Target, ACP phosphodiesterase from Gammaproteobacteria: MNYLAHLFLAKADTESRVGNLLGDFSRGVDQTTLSPRVYAGLQNHRLVDRFTDHHPEVARLKGCISRQRRRFAGIMLDMAFDHYLIKHWQVFSARPFADCCKDYYGSLREGQVLMPERMQQVTARVAEHDWFSSYATLEGVGFALDRIAERIRFANNFAGAVDELKVLDEEIEASFLRFMPELIDEVRCRGPEVESAI

Starting binder, a 122-residue nanobody: QLQLVESGGGLVQPGGSLRLSCEASGFILGVMNNGWYRQAPGKQRELVAFINFRGSTDYADSVKGRFTISRDNAKNTVYLQMNSLRPEDTAIYYCATRPLTGGEFTEENIYWGKGTPVTVSS

In silico complex, binder last:
């Protein structure tokens, strides 16, 4: 899952939100120095990604990506799922998307002292530039994917990846709507941030 | 916009049957938790029947064996089949839905229909 989905699946506090993003920045982080709440958030991030990576709907969608881009299918679907989460926000949250983003960005600013330096730099830009609003359209997803393509250090055909997502739009959307409720239920009932687990 | 529309209410004799329907627009009921509530005059609104996104159901003790909740995802519609109706079932019946991440016990996280009246009398 990408940044928005991980924040959505976190508890409504700064330590949980930091921990849930830390999984993408955990190289070289000494986990023994993390507070219990940040550590539980990191474990929740890992549960979310394992559940997503082993889910039949996700596996099927990865098989629909062209052979030339299949090694990037995970990144492509993670970004696409943030798009469909926004498109269907009223199904998953009673709070408006913009209000939730304000709270997410507020937690990213407040939590800077809990983050490794690279995470500080990335999350500061996410909050300052309102990255999540750009994912509301496939065009915005396309711009984000093309910037990722520019940073790939070997020859590749990743640029223009959003064109495949547009062709598969209805199929990815239907799979997301079957998948996301199961992920939410897993996190709420069996996740490491459930109150009985702490 | 976001709407739940109940139908199928009315006047019925004791022992009779009614089928309530709730059609949603702007929601996707199959990925949400859905329910039927009722409110008799001067009473608090109470849960009657519940169906989760997986299709698991639960019922108030007062209606078990008489009422059946179901959902048709293709029609985006939730039903309440009410059999063996009694005068104490007289109420306004409300369709409700909530996001999976909403609090189960706060009214602020529940989307309500306008209700359909059911009267059970001779």
């Amino acid at each position: 899952m990408n940044y928005l989905a991980h924040l959505f699946l976190a508890k409504a506090d700064t330590e949980s939100r930091v921990g849930n993003l830390l999984g993408d920045f955990s190289r070289g982080v000494d986990q023994t120095t993390l507070s219990p709440r940040v550590y539980a958030g990191l474990q929740n991030h890992r549960l979310v990604d394992r559940f997503t990576d082993h889910h039949p709907e996700v596996a099927r969608l990865k098989g629909c990506i062209s052979r030339q881009r299949r090694r990037f299918a995970g990144i492509m679907l993670d970004m696409a799922f943030d798009h469909y989460l926004i498109k269907h926000w009223q199904v998953f949250s009673a709070r408006p998307f913009a209000d939730c983003c304000k709270d997410y960005y507020g937690s990213l600013r407040e939590g800077q002292v809990l983050m490794p330096e690279r995470m500080q730099q990335v999350t500061a830009r996410v909050a300052e530039h309102d990255w999540f609003s750009s994912y509301a359209t496939l065009e915005g997803v396309g711009f984000a994917l093309d910037r990722i393509a520019e940073r790939i250090r070997f020859a590749n055909n990743f640029a223009g990846a959003v064109d495949e997502l547009k062709v598969l739009d209805e199929e990815i959307e239907a799979s997301f709507l079957r998948f996301m409720p199961e992920l939410i239920d897993e996190v709420r009932c069996r996740g490491p941030e459930v109150e009985s687990a702490i | 916009q976001l709407q739940l529309v109940e139908s199928g209410g009315g006047l019925v004799q004791p022992g009779g049957s009614l089928r309530l329907s709730c059609e949603a627009s702007g929601f996707i009921l199959g990925v949400m938790n859905n329910g039927w509530y009722r409110q008799a005059p001067g009473k608090q609104r109470e849960l009657v029947a519940f169906i989760n996104f997986r299709g698991s159901t639960d019922y108030a003790d007062s209606v078990k064996g008489r009422f059946t909740i179901s959902r048709d995802n293709a029609k985006n519609t939730v039903y309440l089949q009410m059999n063996s109706l009694r005068p104490e079932d007289t109420a306004i019946y409300y369709c409700a839905t909530r996001p999976l991440t909403g609090g189960e016990f706060t009214e602020e996280n529940i989307y309500w229909g306008k209700g359909t009246p059911v009267t059970v009398s001779s």

The site comprised two helical stretches of the target, His88 to Phe92 and Leu177 to Arg190, and its loop residues Ser93 and Ala94. All three of the binder's complementarity-determining regions (CDRs) reached it. Numbering is sequential along each chain rather than by an antibody scheme, and every mutation was in the binder. All structures and effects on binding were computed predictions, not measurements.

Round 1 combined p.Val31Leu and p.Met32Leu in CDR1 with p.Leu100Val in CDR3. Val31 had rested on target Val91, Leu177 and Pro181, Met32 on target Val91, and Leu100 on target Pro181 and Ile184. The combination appeared highly detrimental to predicted binding relative to the start. No reliable binding arrangement emerged, and the loss could not be assigned to one mutation.

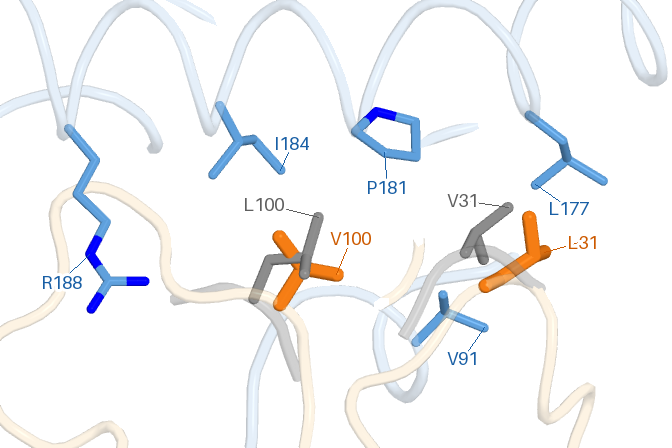
Mutations p.Leu100Val and p.Val31Leu, with old side chains gray, new ones orange, and target Val91, Leu177, Pro181, Ile184 and Arg188 blue. Each close-up shows one of several predicted models, with close polar atoms joined by dashes; a bond that most other predictions lack is treated as absent in the text.

Round 2 introduced p.Phe53Asp in CDR2, where the ring had lain against target Pro181, Glu182 and Asp185. When it was modeled, the complex was greatly destabilized. The binder's placement became uncertain, plausibly because aspartate removed nonpolar packing and brought negative charge toward two acidic residues.

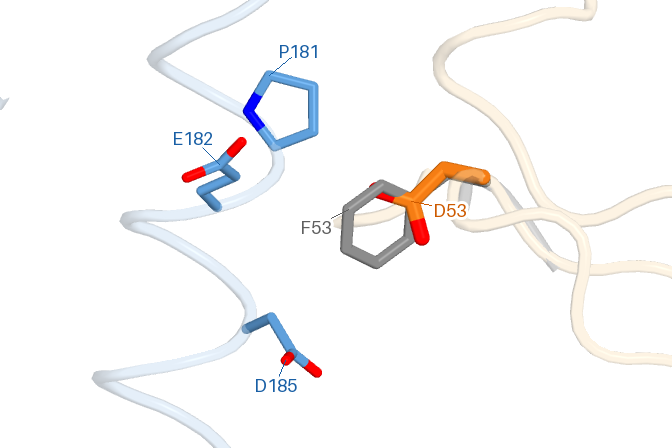
Mutation p.Phe53Asp, overlaid on the earlier pose, with target Pro181, Glu182 and Asp185.

Round 3 tested p.Met32Ala, shortening a side chain that had touched target Val91. It seemed to diminish predicted affinity sharply. The variant could not be positioned reliably, suggesting that methionine's bulk supported either that contact or the shape of CDR1.

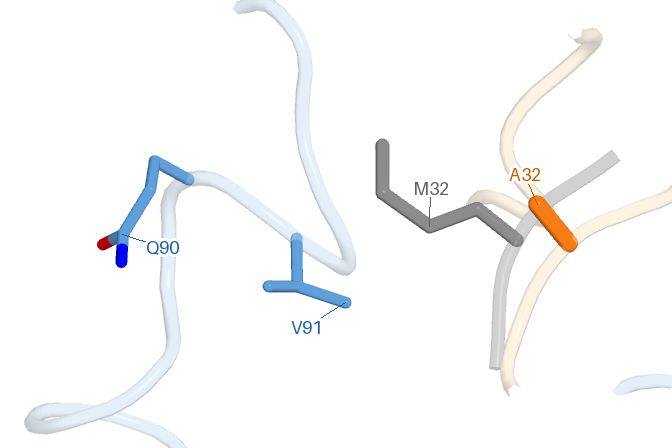
Mutation p.Met32Ala with target Gln90 and Val91.

Round 4 joined p.Val31Leu and p.Met32Leu to p.Gly102Ala. Val31 and Met32 had covered the patch around target Val91, whereas Gly102 in CDR3 had no consistent partner. Following these mutations, the binder was expected to bind far more weakly. Its placement was again unresolved, and the leucine pair shared with round 1 was a plausible cause.

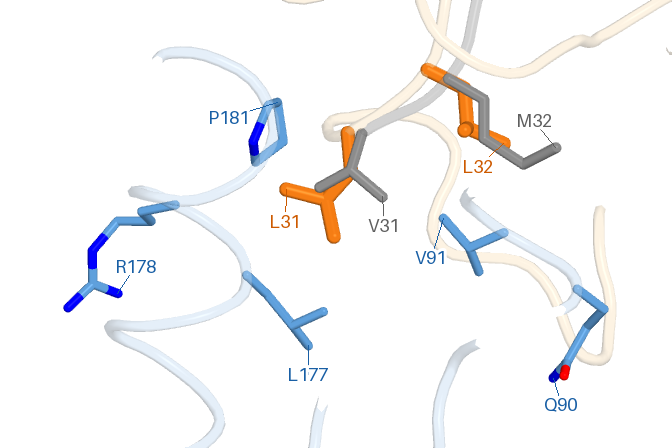
Mutations p.Val31Leu and p.Met32Leu with target Gln90, Val91, Leu177, Arg178 and Pro181.

Round 5 comprised p.Arg54Phe, p.Gly102Lys and p.Glu108Tyr. Of the original residues, only Arg54 had steadily engaged the target, forming a salt bridge to its Asp185 near its like-charged Arg190. The computed verdict was strongly destabilizing for binding. No dependable complex resulted; losing the salt bridge may have contributed, but this was not isolated.

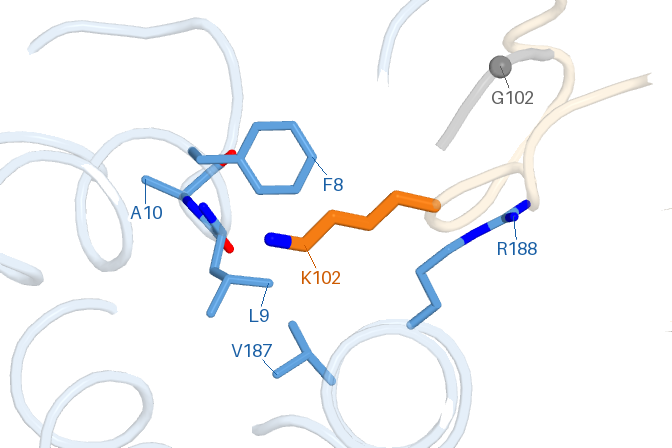
Mutation p.Gly102Lys, overlaid on the earlier pose, with target Phe8, Leu9, Ala10, Val187 and Arg188.

Round 6 made p.Gly102Trp alone, at a position without lasting target contact. It appeared severely detrimental to predicted binding. The interface was poorly defined, perhaps because the loop needed glycine's flexibility or had no room for a large ring.

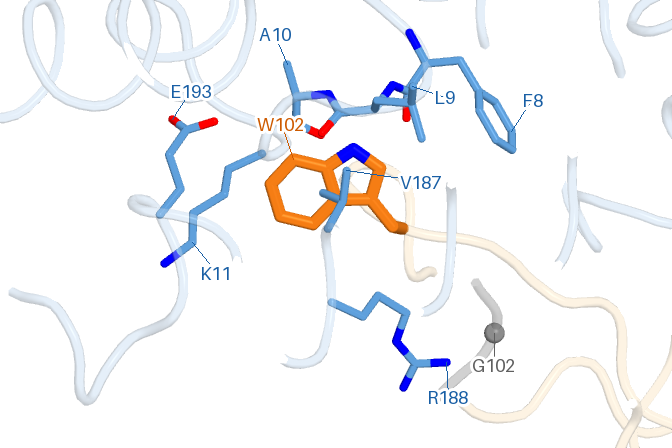
Mutation p.Gly102Trp, overlaid on the earlier pose, with target Phe8 to Lys11, Val187, Arg188 and Glu193.

Round 7 made p.Ile110Ser, at another CDR3 position without lasting target contact. When it was modeled, the complex was stabilized, and this variant replaced the start as the running best. Serine had no steady partner either, so contacts did not explain the gain.

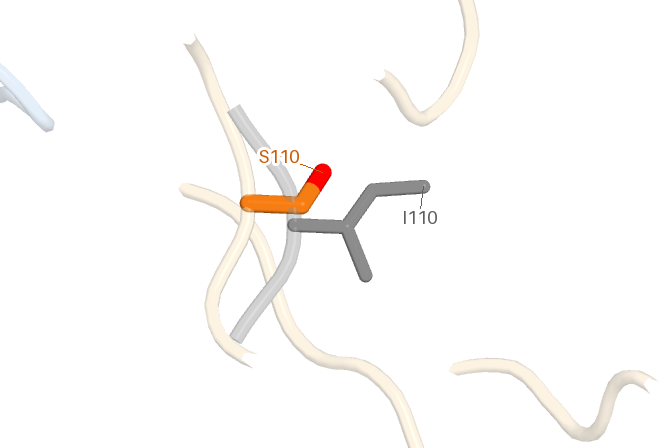
Mutation p.Ile110Ser, with no target residue near enough to draw.

Round 8 tested p.Leu100Ser, where the running best had packed leucine against target Pro181. The mutation seemed to diminish predicted affinity and was not kept. Serine only grazed target Val91, Pro181 and Ile184. Although binder Val31 gained contact with target Leu177, the loss of nonpolar surface at position 100 probably mattered more.

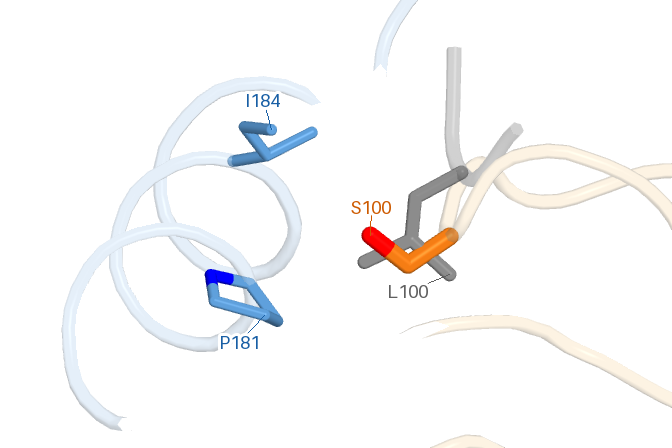
Mutation p.Leu100Ser with target Pro181 and Ile184.

Round 9 introduced p.Thr101Glu, where threonine had brushed target Arg188. Following this mutation, the binder was predicted to bind more weakly than the running best. Glutamate reached target Phe8, where an aromatic neighbor may have compensated poorly for shielding its charge from water.

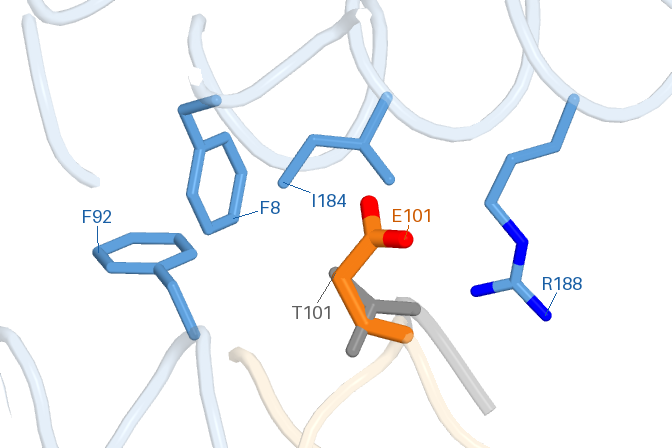
Mutation p.Thr101Glu with target Phe8, Phe92, Ile184 and Arg188.

Round 10 combined p.Phe53Met, p.Pro99Asn and p.Tyr111Ile. Phe53 had contacted target Pro181 and Asp185, Pro99 had lain along target Val91 to Ser93, and Tyr111 had skimmed target Gln90, Ser93 and Ala94. The computed verdict was markedly destabilizing for binding. The new contacts could not be trusted. Replacing three rings may have cost both packing and loop rigidity.

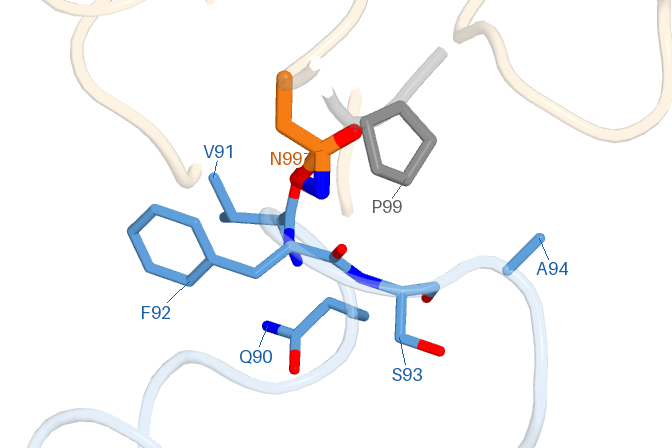
Mutation p.Pro99Asn with target Gln90 to Ala94.

Round 11 brought together p.Phe53Lys, p.Pro99Tyr and p.Leu100Met. Phe53 and Pro99 had the contacts just described, and Leu100 had met target Pro181. The set appeared highly detrimental to predicted binding. No convincing arrangement was found; as in round 10, losing Phe53, Pro99 or both was a possible cause.

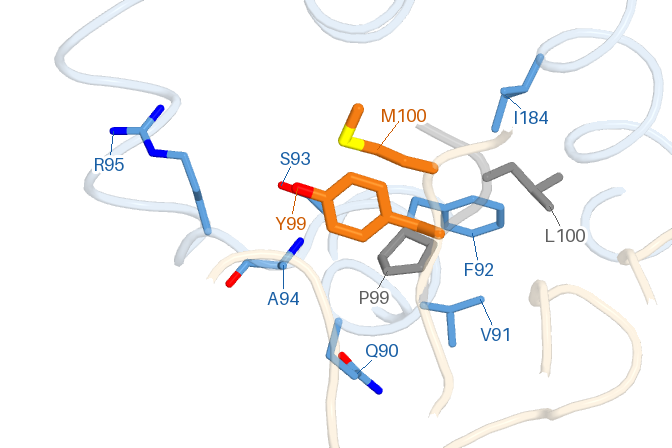
Mutations p.Pro99Tyr and p.Leu100Met, overlaid on the earlier pose, with target Gln90 to Arg95 and Ile184.

Round 12 comprised p.Leu100Val, p.Thr101Ser and p.Gly103Arg. Leu100 had rested on target Pro181, Thr101 had brushed target Arg188, and Gly103 had no regular partner. When these were modeled, the complex was stabilized, and all three joined Ser110 in the running best. Val100 packed against target Pro181, Ile184 and Asp185 and made a backbone hydrogen bond to target Arg188. Ser101 lightly touched target Arg188 and Cys189, Arg103 made no steady contact, and binder Tyr111 gained a hydrogen bond to the backbone of target Ser93. Smaller residues at 100 and 101 may have seated CDR3 more closely, although this round did not separate the contributions.

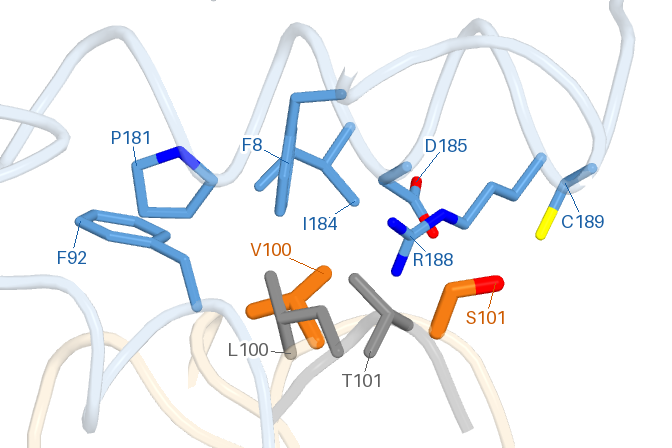
Mutations p.Leu100Val and p.Thr101Ser with target residues including Pro181, Ile184, Asp185, Arg188 and Cys189.

Round 13 tested the reversion p.Ser101Thr, where serine had lightly touched target Arg188 and Cys189. It seemed to diminish predicted affinity, so Ser101 stayed. Threonine packed against target Ile184, Asp185 and Cys189, so fuller contact brought no benefit; its extra methyl group may have hindered the loop's fit.

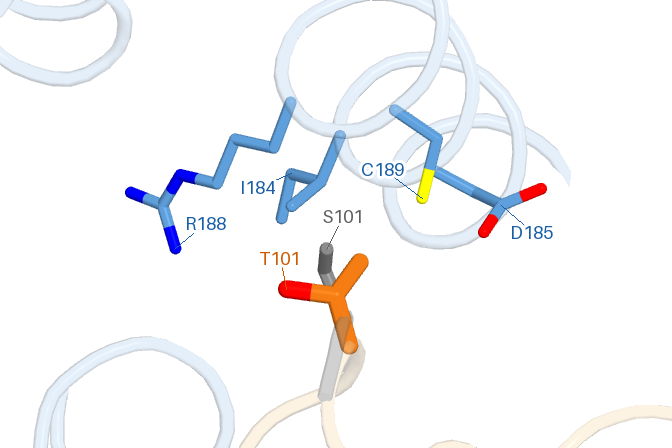
Mutation p.Ser101Thr with target Ile184, Asp185, Arg188 and Cys189.

Round 14 changed the same serine through p.Ser101Asp. Following this mutation, the binder was predicted to bind about as strongly as before, and the running best was unchanged. Aspartate lay against target Arg188, but both hydrogen bonds from round 12 disappeared, as did the contact of binder Val100 with target Asp185. Attraction to the arginine may have offset these losses.

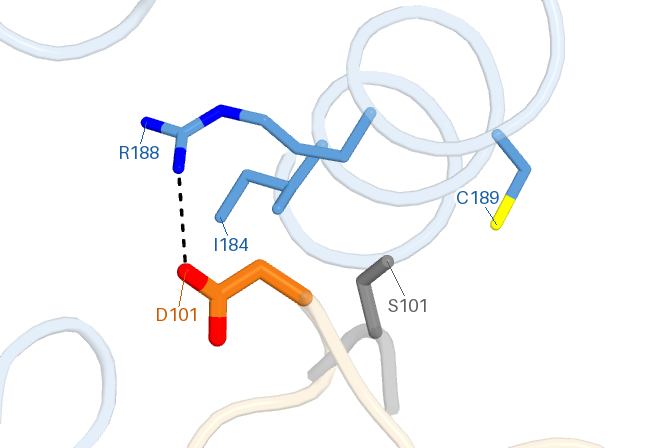
Mutation p.Ser101Asp with target Ile184, Arg188 and Cys189.

Round 15 combined p.Val31Leu, p.Arg54Lys and p.Ser110Gly. Val31 had covered target Val91, Leu177 and Pro181, Arg54 had paired with target Asp185, and Ser110 in this background had grazed target Ala94. The computed verdict was strongly destabilizing for binding. Each replacement kept those contacts, but binder Ile28 lost its packing on target Leu177. The larger Leu31 may have displaced it, although contacts explained little of so large a decline.

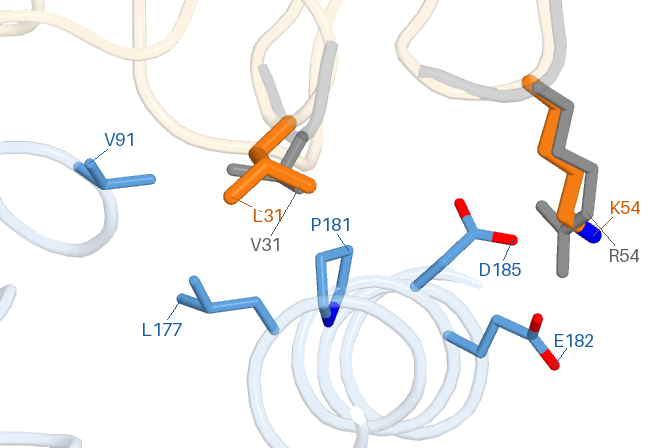
Mutations p.Val31Leu and p.Arg54Lys with target Val91, Leu177, Pro181, Glu182 and Asp185.

Round 16 introduced p.Ile28Leu, p.Glu108Ser and p.Tyr111Trp. Ile28 had rested on target Val91 and Leu177, Glu108 had skimmed target Ala94, and Tyr111 had packed on that alanine while hydrogen-bonding to target Ser93. The set appeared severely detrimental to predicted binding. Leu28 only brushed the same partners, Ser108 still skimmed target Ala94, and Trp111 met target Gln90 instead. Binder Val100 also lost its bond to target Arg188. Looser packing and lost hydrogen bonds probably acted together.

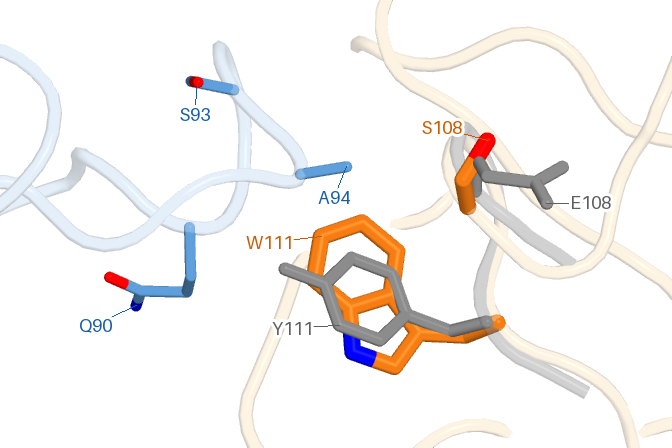
Mutations p.Tyr111Trp and p.Glu108Ser with target Gln90, Ser93 and Ala94.

The best design overall was that of round 12, carrying p.Leu100Val, p.Thr101Ser, p.Gly103Arg and p.Ile110Ser. It ranked far above the start in predicted binding, and its interface was modeled with moderate confidence.

Final sequence: QLQLVESGGGLVQPGGSLRLSCEASGFILGVMNNGWYRQAPGKQRELVAFINFRGSTDYADSVKGRFTISRDNAKNTVYLQMNSLRPEDTAIYYCATRPVSGREFTEENSYWGKGTPVTVSS

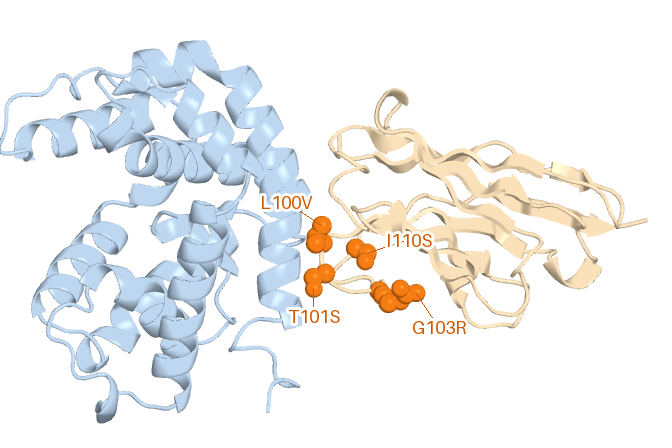
The whole final complex, with the target pale blue, the binder pale orange and side chains differing from the start as orange spheres.

Overall, the predictions favored nonpolar cover for both target helices. Binder Ile28, Val31 and Met32 covered the patch formed by target Val91, Leu177 and Pro181, while binder Phe53 and Val100 gathered around target Pro181 and Asp185, and binder Pro99 lay along target Val91 to Ser93. Polar links joined binder Arg54 to target Asp185, binder Tyr111 to target Ser93, and the backbones of binder Gly26 and Val100 to target Gln90 and Arg188, respectively. In CDR3, the predictions preferred a nonpolar residue at 100, serine at 101 (with aspartate about equal), and serine over isoleucine at 110; Arg103 was never tested alone. They disfavored aspartate at 53, truncation at 32, serine at 100, threonine or glutamate at 101, and tryptophan at 102. Leucine at 31 and replacements of Arg54, Pro99 or Tyr111 also accompanied large predicted losses, but were tried only in combinations.